Scientist: How does a binder grip a site that mixes hydrophobic patches with exposed backbone and charged side chains, whose bonds to water must be replaced on burial? That is the problem posed to an 84-residue minibinder by PqqD, the pyrroloquinoline quinone biosynthesis peptide chaperone, from unclassified Acidobacteriota.

The target is: MSLDLDSKPRLAAGCRMGENNNQRVLLMPERALRLNGPSLEIVSRCDGKHSVSQIIGELQLLYSKAEPHKVEQDILGYLALLQKERALDFESGAV

The starting binder is: FAEIIYVEMDEEKYKKIKKRLRKLYKEDPEELLKEIKENAGKDPEYYRALVELAEEALKGRDEIKEEAFEFLEEFLEEIEKKEQ

Backbone model:
């Protein structure tokens, strides 16, 4: 799988952030995801204003103890899974 | 690092909400709007039931499903704007 590093993910229609039992969640049409430290930081930046590369860079700074290439791979994988769940749209202006 | 972690869905709660939303839609739309504002951003079971109601209103097609999601989002924004 391959994501465009310059694309800007945003939550897809029908998906929104919420709070359930004092826990941040991603609400989707048929299910919800729990948002923990890293996943919360990623999803909160899926606002159509941050590129994938910006999200990676910002989280690499937040999680500077972790190996940067591993962080990058994990974020790319997570975004791809959210895309497969139809939770994200990627704003790629390249046409 | 970041993992997909599904919230466990309480099926009995979802079923009760589903019945309640359908009843309110028919009988007391103003109370429905109030409950949507209070619950749609918090409760996965409630949100699932609300999406399903929108899909039923639009006859359950995939294209109609996307329009239902967009309608729901605009609807929720408008409710928050009007709420005093």
């Amino acid at each position: 799988m391959s994501l465009d590093l310059d694309s800007k993910p945003r939550l897809a229609a029908g998906c929104r952030m919420g709070e359930n039992n004092n826990q941040r969640v991603l609400l989707m049409p048929e299910r919800a995801l729990r948002l923990n430290g890293p996943s919360l930081e990623i999803v909160s930046r899926c606002d159509g204003k941050h590129s994938v590369s910006q999200i990676i860079g910002e989280l690499q700074l937040l999680y500077s103890k972790a190996e940067p290439h591993k962080v990058e791979q994990d974020i790319l994988g997570y975004l791809a899974l959210l895309q497969k769940e139809r939770a994200l749209d990627f704003e790629s202006g390249a046409v | 690092f970041a993992e997909i972690i599904y919230v466990e869905m309480d099926e009995e709660k979802y079923k009760k909400i589903k019945k309640r939303l359908r009843k309110l839609y028919k009988e007391d739309p103003e109370e429905l709007l109030k409950e949507i504002k209070e619950n749609a951003g918090k409760d996965p079971e409630y949100y699932r039931a609300l999406v399903e109601l929108a899909e039923e209103a639009l006859k359950g097609r995939d294209e109609i499903k996307e329009e239902a999601f967009e309608f729901l989002e605009e609807f929720l924004e408008e409710i928050e704007k009007k709420e005093q």

Colleague: Every structure and outcome here is computed, and none is measured in an assay. The binder's N-terminal loop lies across the target's helices and pairs with a strand, while its third helix and the preceding loop cover neighboring strands and loops.

Scientist: Take Pro44Ala/Glu83Asn. Binder Pro44, in helix 3, touches target Asn20, Leu27 and Ala32; Glu83, in helix 4, has no lasting contact.

Colleague: This mutant is expected to be a stronger binder and becomes the incumbent, the design that further swaps build on and are compared with. Ala44 touches only Asn20, but adds a backbone hydrogen bond to it. Alanine has the amide hydrogen proline lacks, a plausible advantage, though neither swap is isolated.

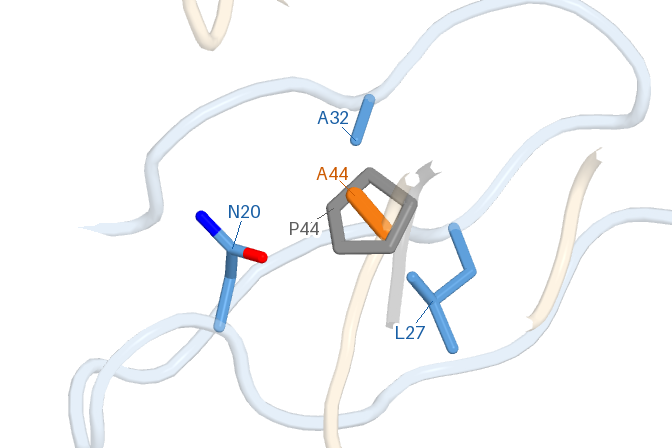
Pro44Ala, with the old side chain gray, the new one orange, and target Asn20, Leu27 and Ala32 blue. Throughout, dashed lines are the polar contacts of just the one model drawn; the description keeps to bonds found in a majority of the models.

Scientist: What about Ile4Ser/Ile79Val? Ile4, in the N-terminal loop, nestles against target Leu33, Tyr78, Leu81 and Leu82. Ile79, in helix 4, has no regular partner.

Colleague: A much weaker binder is expected, with no reliable bound arrangement. Small, polar serine probably cannot fill that hydrophobic patch.

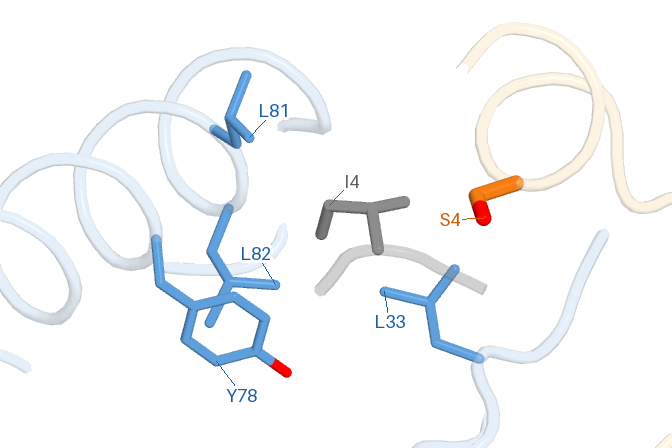
Ile4Ser laid onto the earlier pose, beside target Leu33, Tyr78, Leu81 and Leu82.

Scientist: And Ile4Met/Ala40Glu? The same isoleucine changes, along with a loop alanine that grazes target Leu27.

Colleague: It is expected to be a much weaker binder. Met4 trades target Leu82 for Glu85, and Glu40 forms a salt bridge with target Arg16. The patch may need isoleucine's branched shape, although Glu40 could share the blame.

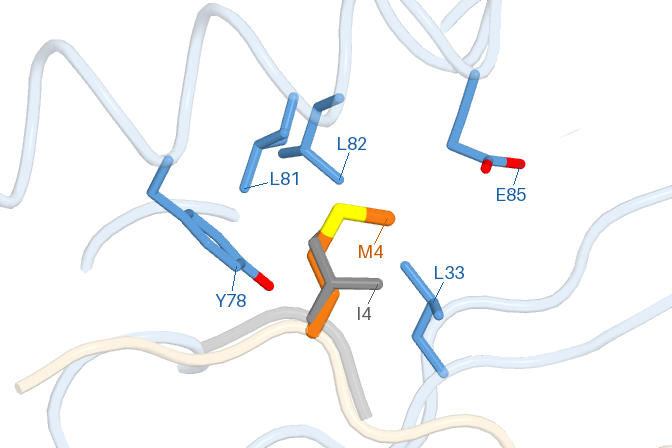
Ile4Met among target Leu33, Tyr78, Leu81, Leu82 and Glu85.

Scientist: Tyr14Pro/Leu58Arg alters binder helices 1 and 3, at positions without lasting target contact.

Colleague: We expect a weaker binder. Neither new residue engages the target, yet binder Tyr6 loses its hydrogen bond to target Arg31. Proline within a helix may disturb the fold.

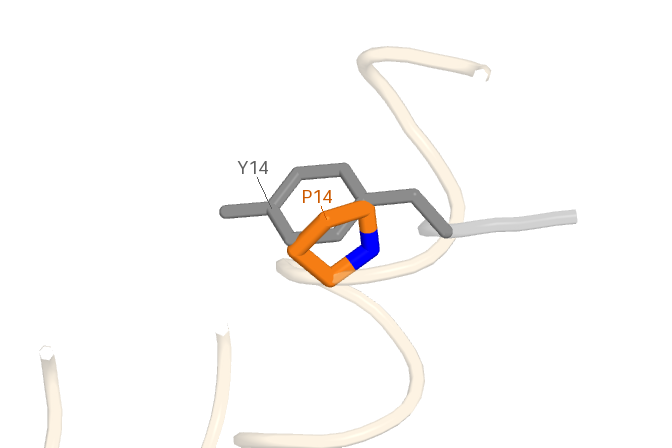
Tyr14Pro, with no target residue near enough to draw.

Scientist: How about Phe1Leu/Glu3Val, in the N-terminal loop? Phe1 rests on target Pro38, Leu59, Tyr63, Val71 and Asp74; Glu3 brushes target Tyr78.

Colleague: That is expected to be a weaker binder. Leu1 gains a backbone hydrogen bond to Asp74 but loses Leu59, and binder Tyr6 again loses its bond to target Arg31. Either swap could be responsible.

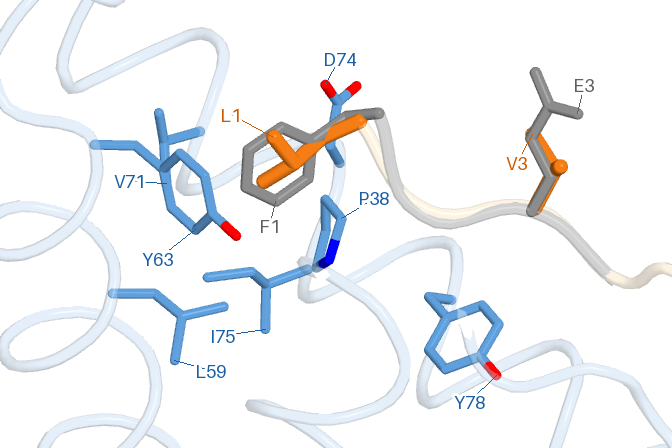
Phe1Leu/Glu3Val near target Pro38, Leu59, Tyr63, Val71, Asp74 and Tyr78.

Scientist: Consider Lys42Arg/Ala44Thr. The loop lysine skims target Glu19, Asn20 and Asn21, while Ala44 bonds to Asn20.

Colleague: A far weaker binder is expected, and its placement is uncertain. Branched threonine may crowd the target or suit the helix poorly, but arginine's part is unresolved.

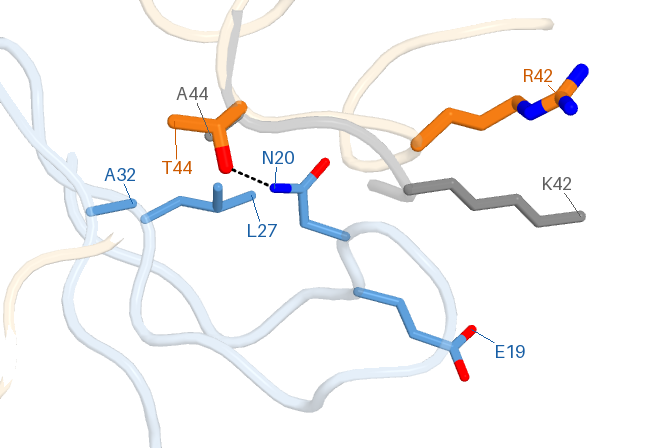
Lys42Arg/Ala44Thr beside target Glu19, Asn20, Leu27 and Ala32.

Scientist: Phe1Met/Gly41Ala revisits the phenylalanine on the target's helices and replaces a loop glycine that bonds, backbone to backbone, with target Glu19.

Colleague: It is expected to be a stronger binder, so both swaps join the incumbent. Ala41 keeps the Glu19 bond. Met1 touches target Pro38, Tyr63, Val71 and Asp74, with a backbone hydrogen bond to Asp74. Leu1 does the same, so these contacts don't explain the gain.

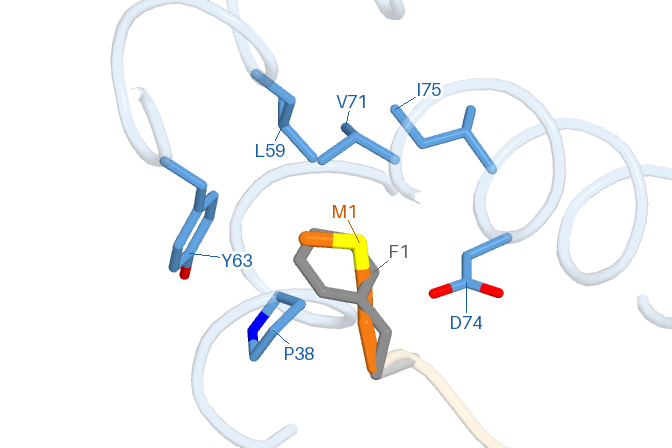
Phe1Met near target Pro38, Leu59, Tyr63, Val71 and Asp74.

Scientist: What of Tyr25Ala/Val51Tyr? Tyr25, in helix 1, has no steady partner; Val51, in helix 3, touches target Pro29.

Colleague: We expect a much stronger binder, and both swaps carry forward. Tyr51 spans target Pro29 and Gly14, taking over packing at Gly14 from binder Tyr47. In helix 4, Asn83 now hydrogen-bonds to target Arg10 and Leu11, though Lys82 nears the like-charged target Arg16. The broad ring probably covers these loops better than valine, and Ala25 could help indirectly.

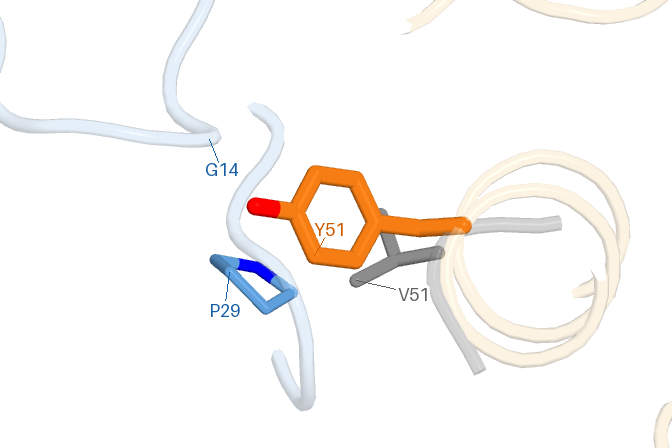
Val51Tyr beside target Gly14 and Pro29.

Scientist: Next is Glu3Val/Ala41Thr. Glu3 grazes target Tyr78, and Ala41 holds the backbone of target Glu19.

Colleague: This is expected to be a weaker binder. Val3 still grazes Tyr78, while Thr41 keeps the bond and reaches target Leu27. Binder Glu78 gains a backbone hydrogen bond to target Arg16, but binder Tyr47 loses Arg16 and Tyr51 loses target Gly14. Threonine may nudge helix 3 aside, though Val3 also appears in an earlier losing mutant.

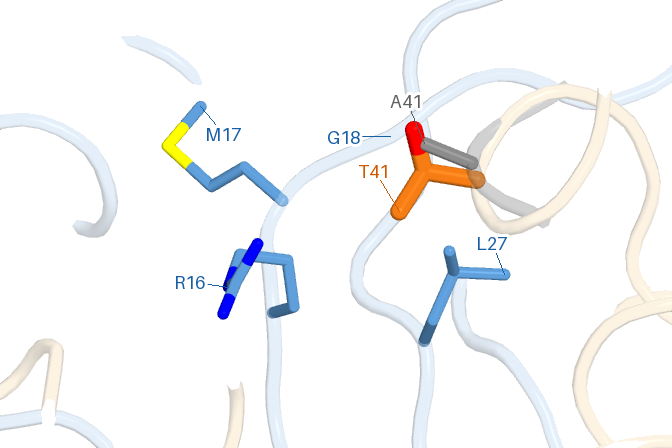
Ala41Thr near target Arg16, Met17, Gly18 and Leu27.

Scientist: And Val7Lys/Leu32Phe? Loop residue Val7 pairs its backbone with target Ala32 and touches Leu33. The binder's own Leu32, in helix 2, makes no lasting contact.

Colleague: The expectation is a much weaker binder, without a dependable pose. Lysine may fit poorly against those nonpolar residues, or phenylalanine may upset the binder's fold.

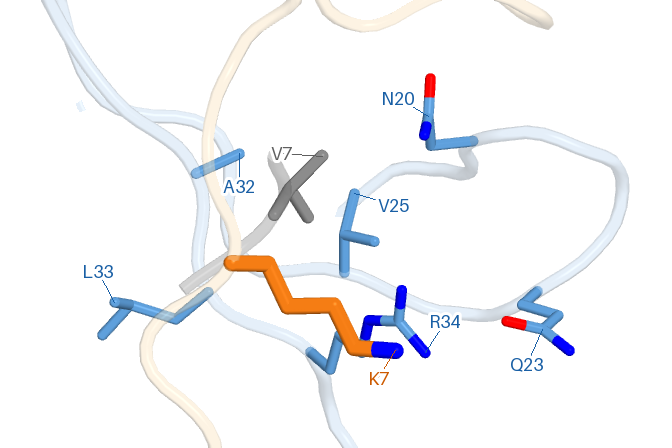
Val7Lys laid onto the earlier pose, near target Val25, Ala32, Leu33 and Arg34.

Scientist: Take Tyr51Val/Asn83Glu. Tyr51 covers target Gly14 and Pro29; Asn83 bonds to target Arg10 and the backbones of Leu11, Ala12 and Cys15.

Colleague: A weaker binder is expected. Val51 retains only Pro29, Glu83 disengages, and binder Lys82 leaves target Arg16. Both swaps may cost something: valine covers less, and glutamate's side chain cannot donate hydrogen bonds as asparagine's does.

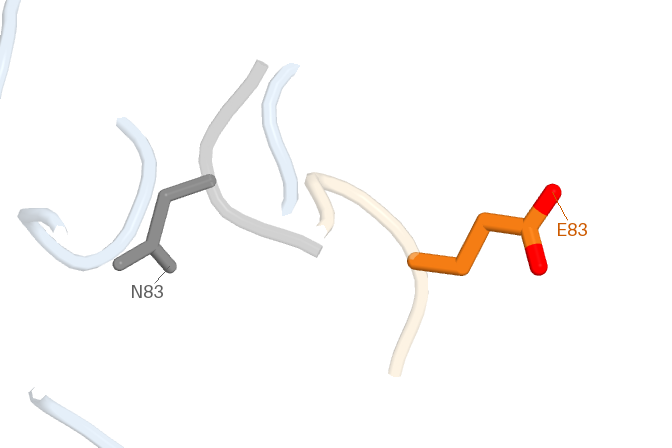
Asn83Glu, with the old binder laid onto the new pose and no target residue close enough to draw.

Scientist: What about Ile4Lys/Val7Leu? Ile4 occupies the hydrophobic patch, and Val7 lies against target Ala32 and Leu33.

Colleague: It is expected to be a weaker binder. Lys4 merely brushes target Arg34, binder Ile5 picks up target Leu81, and Met1 loses target Pro38, Tyr63 and Val71. Leu7 keeps the backbone pairing and touches target Asn20, Ala32 and Arg34. The loop probably rearranges to avoid burying lysine's charge.

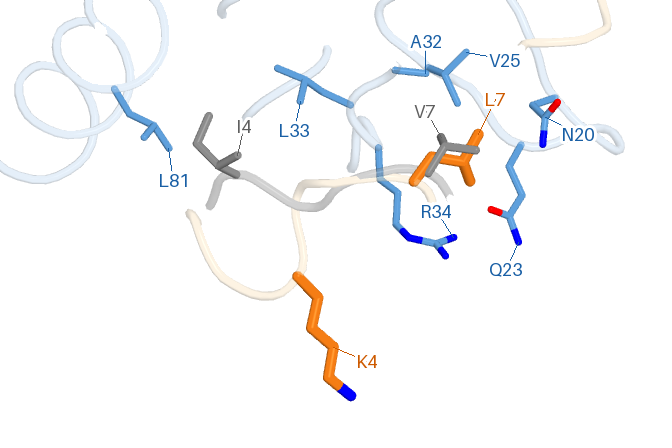
Ile4Lys/Val7Leu near target Asn20, Ala32, Leu33, Arg34 and Leu81.

Scientist: Glu3Phe/Ala44Phe replaces the residues beside target Tyr78 and Asn20, respectively.

Colleague: We expect a much weaker binder. Phe3 only skims Tyr78, while Phe44 sits on target Glu30, Arg31 and Ala32 instead of Asn20. Binder Ile4 loses target Leu82, and Met9 loses target Arg31. The ring seems too large for alanine's place.

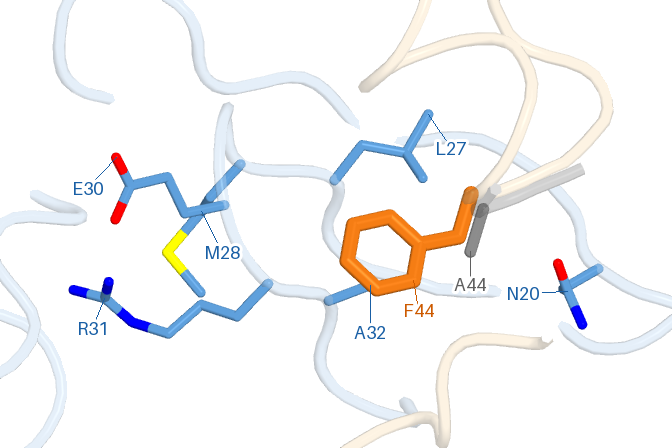
Ala44Phe among target Asn20, Leu27, Glu30, Arg31 and Ala32.

Scientist: And Glu3Tyr/Glu80Phe? Glu3 brushes target Tyr78; Glu80, in helix 4, touches target Ala13 and hydrogen-bonds to Gly14's backbone.

Colleague: A much weaker binder is expected. Tyr3 adds no contact, Phe80 touches Ala13 and Gly14 without the hydrogen bond, and Met1 slips off target Pro38, Tyr63 and Val71. Covering backbone without a polar partner may be part of the cost.

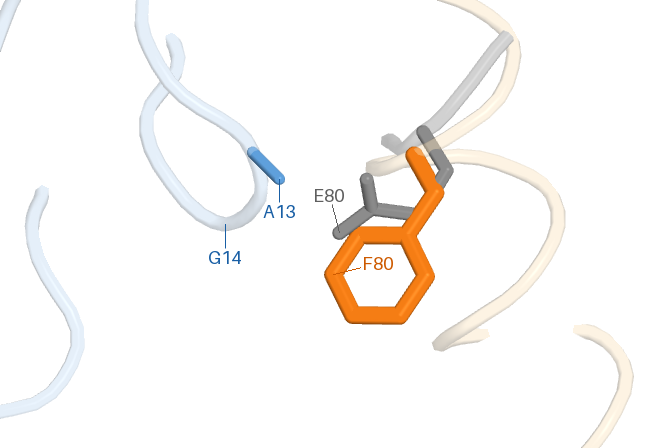
Glu80Phe beside target Ala13 and Gly14.

Scientist: How does Tyr51Ser/Glu80Thr fare? Both old residues meet target Gly14, with Tyr51 also on Pro29 and Glu80 on Ala13.

Colleague: It is expected to be a weaker binder. Ser51 reaches only Pro29, and Thr80 hardly meets Ala13 or Gly14. Both are plausibly too short.

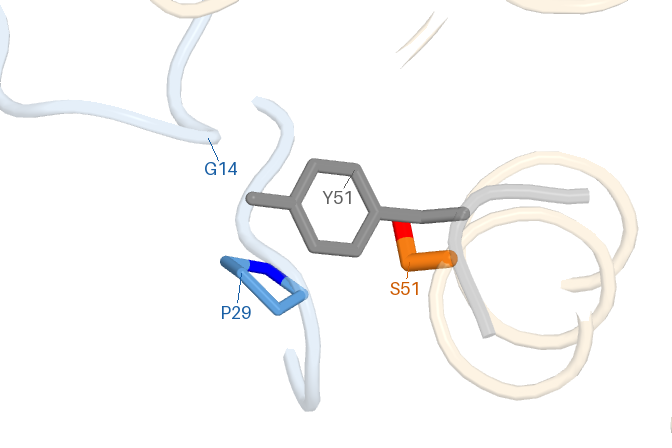
Tyr51Ser beside target Gly14 and Pro29.

Scientist: Tyr47Gln/Glu80Tyr changes that glutamate again, plus a helix 3 tyrosine that lies on target Arg16, Leu27 and Met28 and bonds to Gly14's backbone.

Colleague: The expectation is a far weaker binder, with no trustworthy placement. Removing the ring at 47 and replacing both hydrogen-bond partners of Gly14 may loosen this whole region.

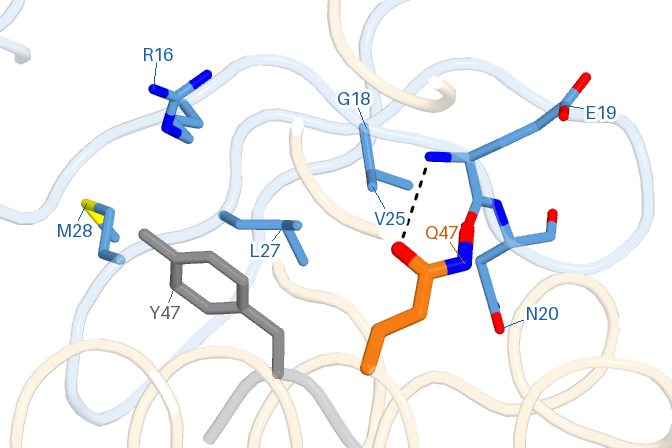
Tyr47Gln near target Arg16, Glu19, Asn20, Leu27 and Met28.

Scientist: And Glu3Ile/Tyr47Trp, changing the same tyrosine and the glutamate that grazes target Tyr78?

Colleague: It is expected to be a much weaker binder. Ile3 remains peripheral. Trp47 keeps the Gly14 bond and target Arg16 and Leu27, but loses Met28. The larger ring may fit poorly, though so small a contact change hardly explains the drop.

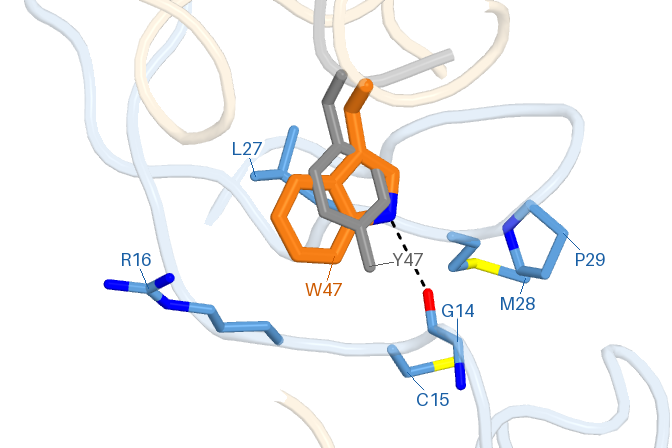
Tyr47Trp among target Gly14, Arg16, Leu27 and Met28.

Scientist: Which design comes out best?

Colleague: The incumbent carrying Phe1Met/Tyr25Ala/Gly41Ala/Pro44Ala/Val51Tyr/Glu83Asn. It has a confidently predicted interface and is expected to be a much stronger binder than the start.

Its sequence is: MAEIIYVEMDEEKYKKIKKRLRKLAKEDPEELLKEIKENAAKDAEYYRALYELAEEALKGRDEIKEEAFEFLEEFLEEIEKKNQ

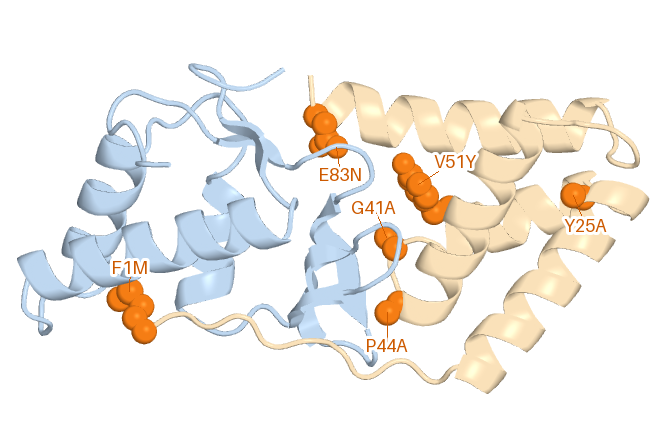
The final complex, with the target pale blue, the binder pale orange and side chains that differ from the start as orange spheres.

Scientist: So what does this target want from a binder?

Colleague: With swaps always paired, individual preferences are inferences. In the binder's N-terminal loop, the predictions favor Met1 against the target's helices, branched hydrophobic Ile4 in the leucine-rich patch, backbone pairing through Ile5 and Val7, and Tyr6 bonding to target Arg31 and Glu85. Further along, they favor small alanines at 41 and 44, tyrosines at 47 and 51, and polar Glu80 and Asn83 to satisfy exposed target backbone. They disfavor serine, lysine or even methionine at 4, lysine at 7, bulk at 41 or 44, replacing Tyr47, shrinking Tyr51, aromatics at 80 and proline within helix 1. Hydrophobic residues at 3 show no predicted benefit.